# Nanobody design against regulatory protein MarR

The target is regulatory protein MarR from Clostridia.

Target sequence: MLNKRQIMIELDGLFQKVVKEENCQFKELLHENITPAQFMLLKLICHKAECKAADIAQILEVSPAAATNMLERLYKNGWIERGRSEKDRRVVWLKLTPSGKELLTDVEARRIDLMLERFKNVTEEEMVFIKKIFLNVLNNMKPD

Starting nanobody, numbered sequentially like the target: EVQLVESGGGLVQAGGSLRLSCVASGINADYGLMAWYRQPPGNERDWVATIYRDDTEYADSVKGRFTVSRDNAKNTLYLQMNSLEPEDTATYYCWDYFFNIWGQGTLVTVSS

Predicted structure:
């Protein structure tokens, strides 16, 4: 009879190994001109409606200086645009350029293809079961 | 602030139809992966349908009866439910993958 604590110790180790290998392969997917952190920032700007420069440091839990530096690099590469709100000139809005959207879409598609190769021997039913487990675990992590 | 708010639930007779709405605030609903889940009374949440850009997928139990769509101008996700059966009775939740947030749910009751 397997002990739940012993199983969890093994799962923790396996999870860390899988994540490490996935991160290494994803980093090789990215071109020399973009980092994983910059890619995550593009995803955030794409998904957050009315994304503002002030939101970046808070959402990513980085310093304001780090957020500013990351945004400047994305702007210089032509992947984002920015401007001031007509209603409140202290507000700087952010939006992906067409080039930025194309980059995000291409990299995301290739990342999914890589993950599908990793899971080629996992059945669809097994994937659905894993998804259910993770959703339940995430629900247990919510603060009251 | 990011938020999802479901609406459109109610009581309907078997064979009837309902259209659920999920209004997204602070989320660009047209770029991300979003889904509908449902929780029957006394049971766990079950996947119903997913939309990612123009791609849709459905659980076998609802395929052909339910259609997910979105209205980018209103930043709203829809679930059109047709040919409803008593086993479709559940609280329906909208979910956004990127932010991992759920709405509060809208109750659908299908009577015989």
């Amino acid at each position: 009879m397997l002990n739940k604590r012993q199983i969890m110790i093994e799962l923790d180790g396996l999870f860390q190994k899988v994540v490490k290998e996935e991160n290494c392969q994803f980093k090789e997917l990215l071109h020399e001109n973009i980092t994983p952190a910059q890619f995550m920032l593009l995803k955030l700007i794409c998904h957050k409606a009315e994304c503002k420069a002030a939101d970046i440091a808070q959402i990513l839990e980085v310093s304001p200086a780090a957020a500013t530096n990351m945004l400047e690099r994305l702007y210089k590469n032509g992947w984002i645009e920015r401007g001031r709100s007509e209603k409140d000139r202290r507000v700087v809005w952010l939006k992906l350029t067409p080039s930025g959207k194309e980059l995000l879409t291409d990299v995301e598609a290739r990342r999914i293809d890589l993950m599908l190769e990793r899971f080629k021997n996992v059945t669809e039913e097994e994937m659905v079961f894993i998804k259910k487990i993770f959703l339940n675990v995430l629900n247990n992590m919510k603060p009251d | 602030e990011v938020q999802l708010v479901e609406s459109g639930g109610g009581l309907v007779q078997a064979g009837g139809s309902l259209r659920l709405s999920c209004v997204a605030s602070g989320i660009n609903a047209d770029y991300g992966l979003m889904a509908w889940y449902r929780q029957p009374p006394g049971n766990e949440r079950d996947w119903v349908a997913t939309i990612y850009r123009d791609d849709t997928e459905y659980a076998d139990s609802v395929k052909g009866r339910f259609t997910v769509s979105r209205d980018n101008a209103k930043n709203t996700l829809y679930l059109q439910m047709n040919s409803l059966e008593p086993e479709d009775t559940a609280t329906y939740y909208c979910w956004d993958y990127f932010f991992n947030i759920w709405g509060q749910g809208t109750l659908v009751t299908v009577s015989s």

All structures here are predicted, and every effect on binding is computed from them rather than measured.

## CDR3 and its neighbours in CDR1

Round 1 makes N100K in the binder's CDR3, where Asn100 only grazes the target's Leu138. The change is predicted to decrease affinity sharply. The variant has no reliable pose, but a long, charged side chain may be unwelcome beside a hydrophobic leucine.

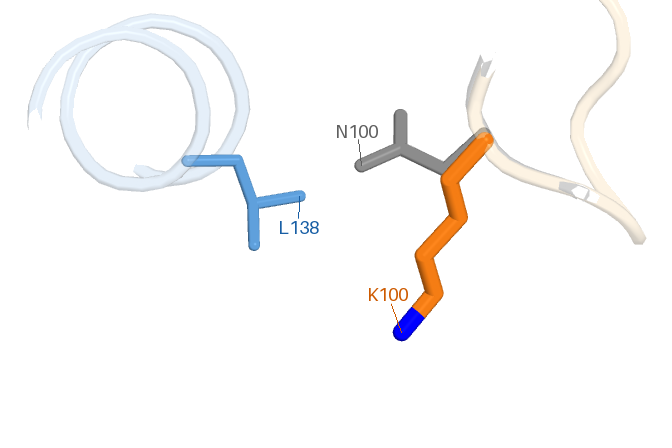
N100K near the target's Leu138, overlaid on the earlier design's pose, with the old side chain gray, the new one orange and target residues blue. Dashes in these pictures mark polar contacts in a single prediction; the text goes by what most predictions agree on, which may be fewer bonds.

Round 2 makes F98I. The binder's Phe98 rests against Lys43, Leu44 and His47 on a target helix. Think of this edit as a large predicted downgrade to binding. The complex becomes uncertain, perhaps because branched isoleucine cannot reproduce the ring's flat contact surface.

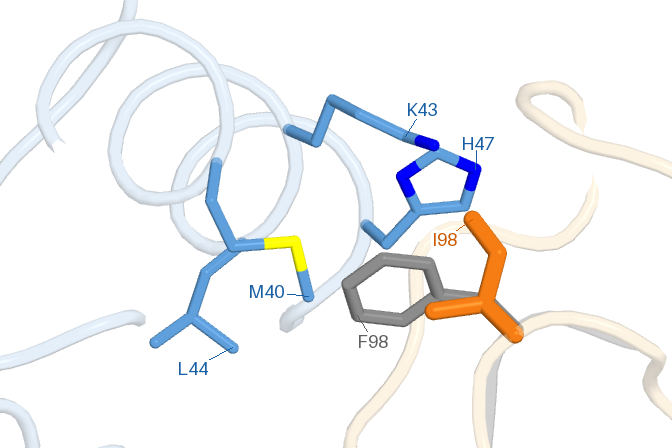
F98I overlaid on the earlier design's pose, with the target's Met40, Lys43, Leu44 and His47.

Round 3 tries F98L against the same three target residues. It likely makes the binder much looser than the template, the best design so far. Again no dependable pose emerges, which suggests that hydrophobicity alone is not enough here.

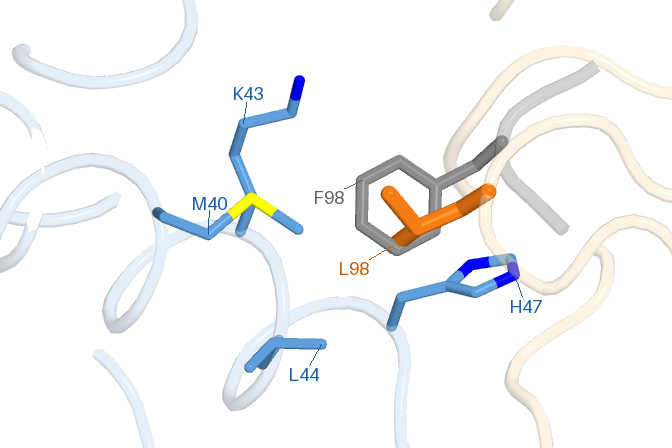
F98L with the target's Met40, Lys43, Leu44 and His47.

Round 4 pairs I27V in CDR1 with F99W in CDR3. Ile27 brushes the target's His47 and Ala49, while Phe99 lies against its Leu44, His47 and Lys48. What the pair does, in the prediction, is boost binding, and this variant becomes the template. Val27 makes the same light contacts. Trp99 keeps the packing and adds a hydrogen bond to the backbone of the target's His47, which phenylalanine, lacking an indole NH, cannot offer. That bond is a plausible reason, though the edits are not separated.

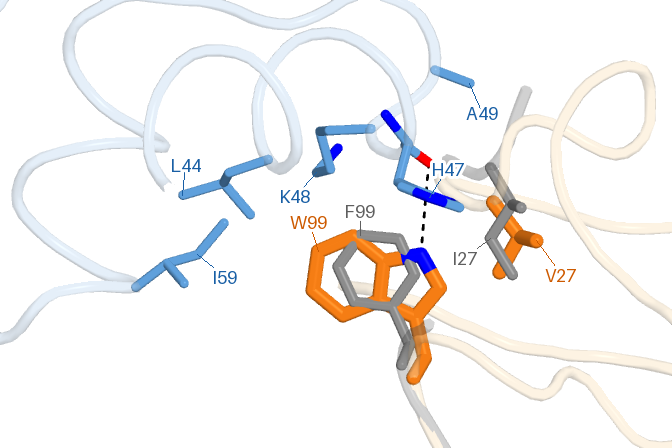
F99W and I27V with the target's Leu44, His47, Lys48, Ala49 and Ile59.

Round 5 combines G26Q with W99Y. In CDR1, Gly26 forms a backbone-to-backbone hydrogen bond with the target's Ala49, and Trp99 has the contacts just described. This variant is predicted to be a much weaker binder than the template. Its placement is unresolved, and either edit could cost a hydrogen bond to the target's backbone.

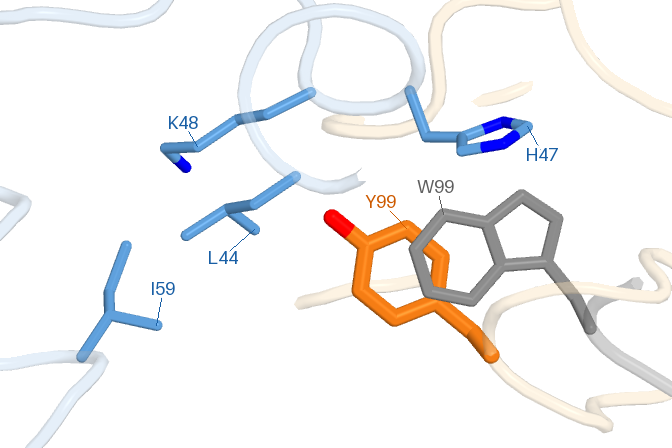
W99Y with the target's Leu44, His47, Lys48 and Ile59.

Round 6 makes N100T, at a residue that now leans on the target's Leu138. The edit is likely an improvement, and it is carried forward. Thr100 has no consistent target contact, and a salt bridge between the binder's Arg53 and the target's Glu108 disappears. The contacts do not explain the gain.

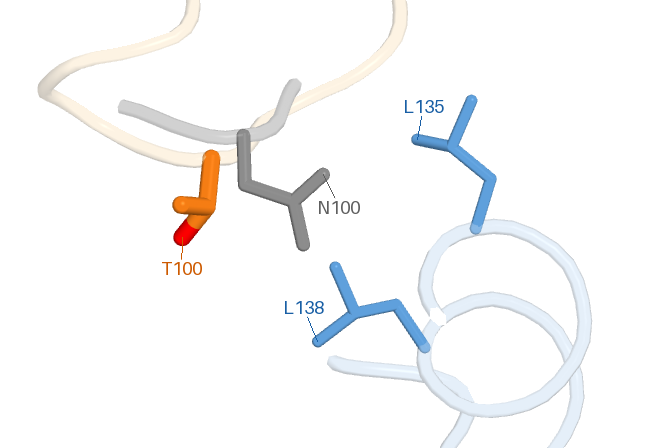
N100T with the target's Leu135 and Leu138.

## The loops around the target's Cys46 to Ala49

Round 7 combines Y31V with F98L. CDR1's Tyr31 touches the target's Cys46 and His47, and Phe98 covers its Met40, Lys43, Leu44 and His47. Together the changes greatly decrease predicted affinity. No trustworthy pose results. F98L is already damaging alone, so this says little about valine.

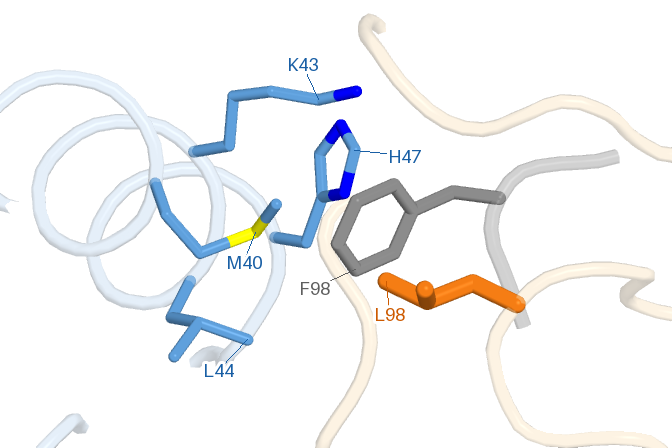
F98L with the target's Met40, Lys43, Leu44 and His47.

Round 8 makes N28Y and Y31N. The binder's Asn28 hydrogen-bonds to the backbone of the target's Cys46, sits against His47 and bonds to it backbone to backbone. Tyr31 touches the same two residues. Think of the pair as a major downgrade to predicted binding. The pose is uncertain, and losing either the compact amide at 28 or the ring at 31 could be responsible.

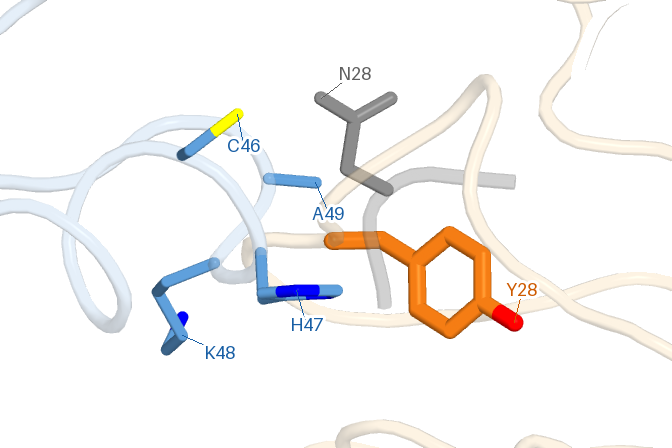
N28Y overlaid on the earlier design's pose, with the target's Cys46, His47, Lys48 and Ala49.

Round 9 replaces two CDR1 glycines with G26Y and G32N. Gly26 holds the backbone bond to the target's Ala49, and Gly32 just reaches its His47. The edits likely make the binder far looser than the template. The variant cannot be placed reliably. Glycine allows tight spacing and unusual backbone angles, which either position may need.

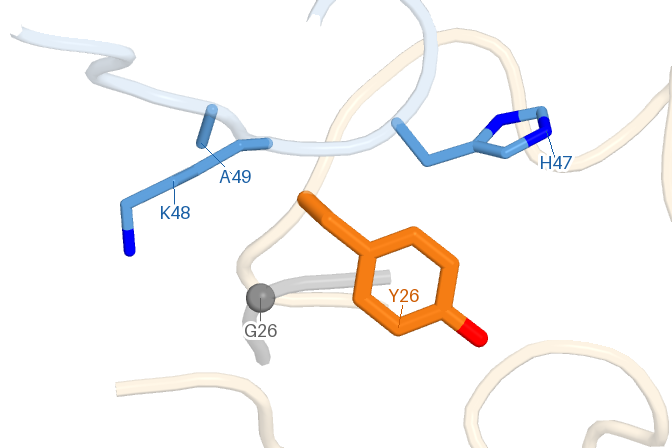
G26Y with the target's His47, Lys48 and Ala49.

Round 10 makes W99Y alone. Trp99 contacts the target's Leu44, His47, Lys48 and Ile59 and bonds to the His47 backbone. What the edit does is reduce modelled binding severely, leaving no credible pose. This edit could therefore account for round 5 by itself. Since phenylalanine is tolerated here, a smaller ring is not the whole explanation, and tyrosine's hydroxyl may fit poorly.

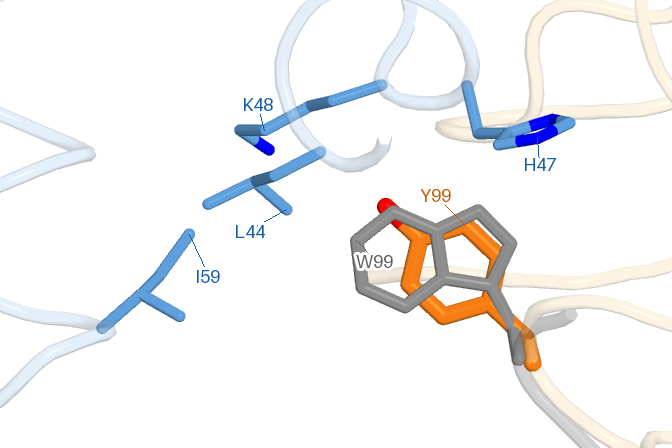
W99Y with the target's Leu44, His47, Lys48 and Ile59.

Round 11 combines Y31W with Y97N. Tyr31 lies against the target's Cys46 and His47, whereas CDR3's Tyr97 has no persistent target contact. This variant is a stronger predicted binder than the template and takes its place. Trp31 keeps both contacts and also reaches the target's Lys101 and Leu104, while Asn97 makes no lasting contact. The broader ring may help, but so may an indirect effect of Asn97 on its loop.

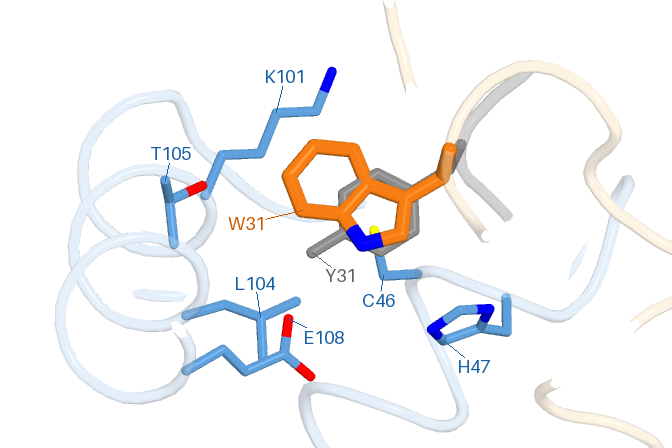
Y31W with the target's Cys46, His47, Lys101, Leu104, Thr105 and Glu108.

## CDR1 beside the target's Ala49 and Leu104

Round 12 makes V27L, where Val27 lightly touches the target's His47 and Ala49. The edit is likely a wash, so the template stays. Leu27 also brushes the target's Lys48, and the binder's Gly26 gains a backbone hydrogen bond to that lysine. These additions seem to matter little at such a peripheral position.

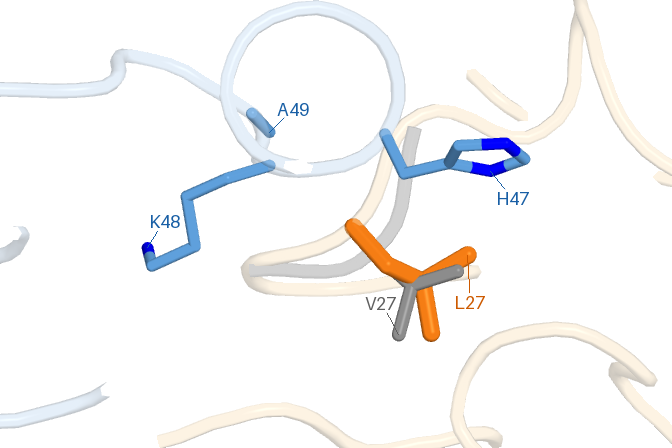
V27L with the target's His47, Lys48 and Ala49.

Round 13 makes W31Y, replacing the ring that spans the target's Cys46, His47, Lys101 and Leu104. The change does not appreciably alter predicted affinity, and the template keeps Trp31. Tyr31 loses Lys101 but touches the target's Thr105 and hydrogen-bonds to its Glu108, while the binder's Trp99 picks up the target's Ile59. Either ring appears to serve, which hints that Y97N contributes to the gain in round 11.

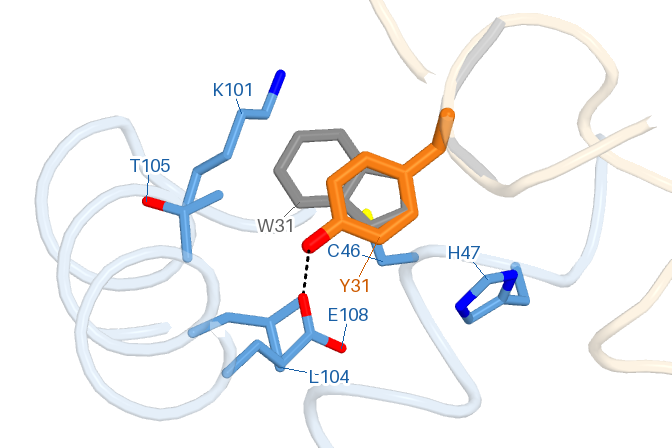
W31Y with the target's Cys46, His47, Lys101, Leu104, Thr105 and Glu108.

## Both sides of the target's His47

Round 14 pairs G32S with F98A. Gly32 skims the target's His47, and Phe98 rests on its Lys43, Leu44 and His47. Think of these edits as a downgrade to expected binding. Ser32 still only skims His47, Ala98 retains His47 alone, and the binder's Trp31 loses its contact with that histidine. Reduced packing is the probable cost, though the contacts do not show why alanine keeps a pose when leucine and isoleucine do not.

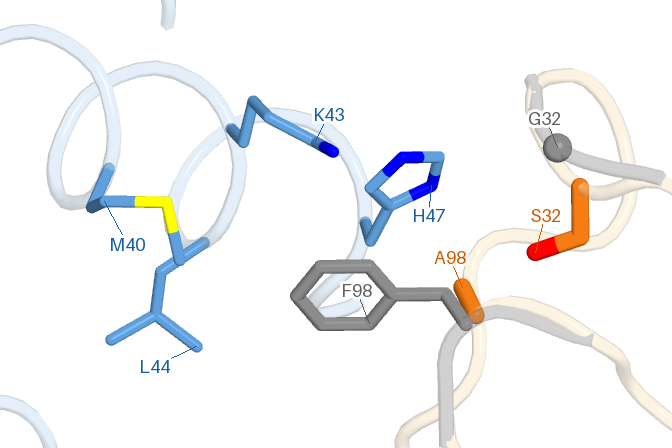
F98A and G32S with the target's Met40, Lys43, Leu44 and His47.

Round 15 combines N28Y with W99K. Asn28 bonds to the target's backbone at Cys46 and His47, and Trp99 bonds to His47 while contacting Leu44 and Lys48. The pair likely makes a far looser binder than the template. There is no convincing pose. Both edits remove hydrogen-bonding side chains from this site, and Lys99 may also be repelled by the target's Lys48.

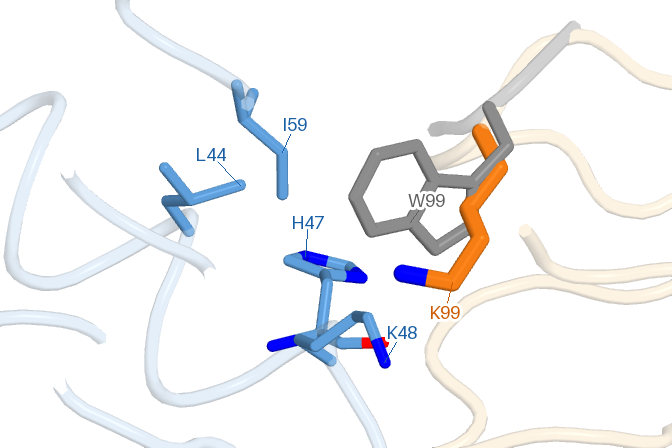
W99K overlaid on the earlier design's pose, with the target's Leu44, His47, Lys48 and Ile59.

Round 16 makes N28K and F98H, changing the asparagine bonded to the target's Cys46 and His47 and the ring over its Lys43, Leu44 and His47. What these edits do is reduce predicted binding. Lys28 keeps the backbone bond and packing with His47 and reaches Lys48, but the Cys46 bond is gone. The more polar His98 keeps Lys43 and His47 but loses Leu44. Either loss could explain the drop.

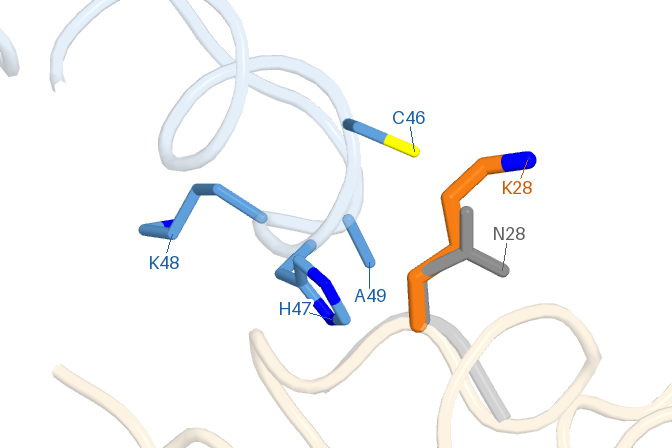
N28K with the target's Cys46, His47, Lys48 and Ala49.

Round 17 pairs G26I with F98N. Gly26 supplies the backbone bond to the target's Ala49, and Phe98 the packing along its Lys43, Leu44 and His47. The variant is modelled as a much weaker binder than the template. No pose is well supported. Isoleucine may strain CDR1, or asparagine may be a poor substitute for the nonpolar ring.

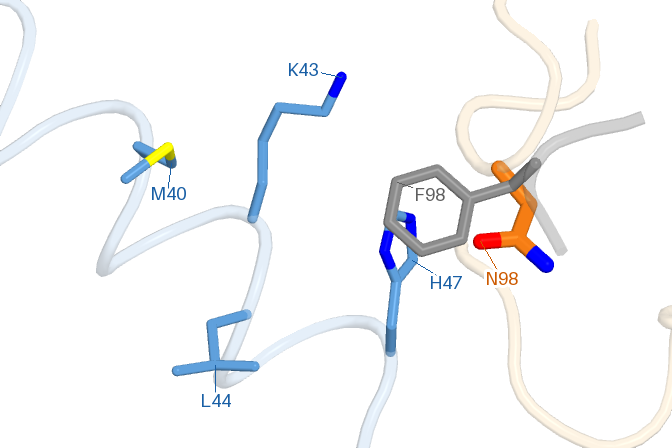
F98N with the target's Met40, Lys43, Leu44 and His47.

Round 18 makes G32K, at the glycine in glancing contact with the target's His47. The edit is likely a severe setback. Lys32 now presses against His47, and the binder's Trp31 loses that contact, as it does in the Ser32 variant. A side chain at 32 may crowd the aromatic ring away from the histidine.

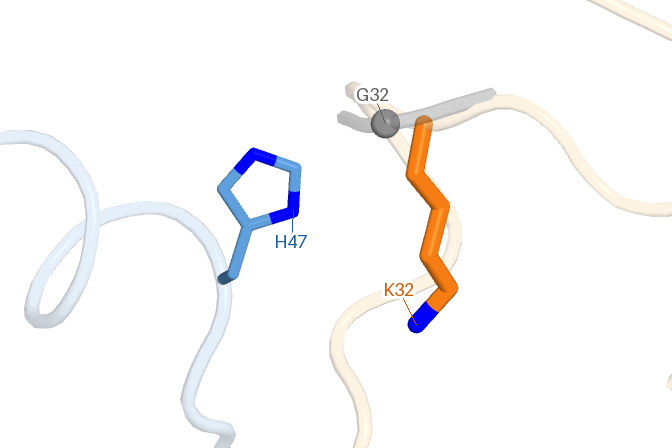
G32K with the target's His47.

## The resulting interface

The best design overall comes from round 11 and carries I27V, Y31W, Y97N, F99W and N100T. It has a confidently modelled interface and is predicted to bind far better than the starting nanobody.

Final sequence: EVQLVESGGGLVQAGGSLRLSCVASGVNADWGLMAWYRQPPGNERDWVATIYRDDTEYADSVKGRFTVSRDNAKNTLYLQMNSLEPEDTATYYCWDNFWTIWGQGTLVTVSS

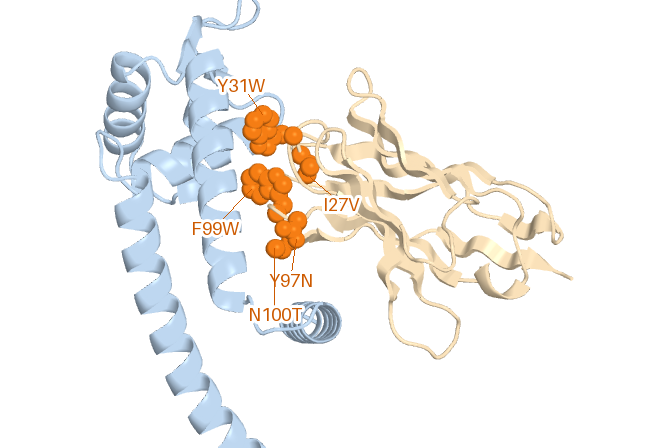
The whole final complex, with the target pale blue, the binder pale orange and side chains that differ from the start as orange spheres.

## What the target wants from a binder

The predictions favor a binder that surrounds the target's His47 with aromatic rings and hydrogen-bonds to the backbone from Cys46 to Ala49. In CDR3, that means phenylalanine at 98, over the target's Lys43 and Leu44, and tryptophan at 99, which combines packing with a bond to the His47 backbone. In CDR1, it means tryptophan or tyrosine at 31 and glycine at 32. Gly26 and Asn28 supply further hydrogen bonds and look worth keeping, although neither is ever edited alone. The binder's Tyr37 and Trp95 cover the target's Leu135 and remain untested.

Toward the edge, binder position 27 accepts valine or leucine. Threonine is favored at 100, and asparagine at 97 may help, both for reasons the contacts leave open.

The predictions argue against aliphatic replacements at 98, tyrosine at 99, and lysine at 32 or 100. Polar residues at 98 and lysine at 99 also fare poorly, though they appear only alongside other edits.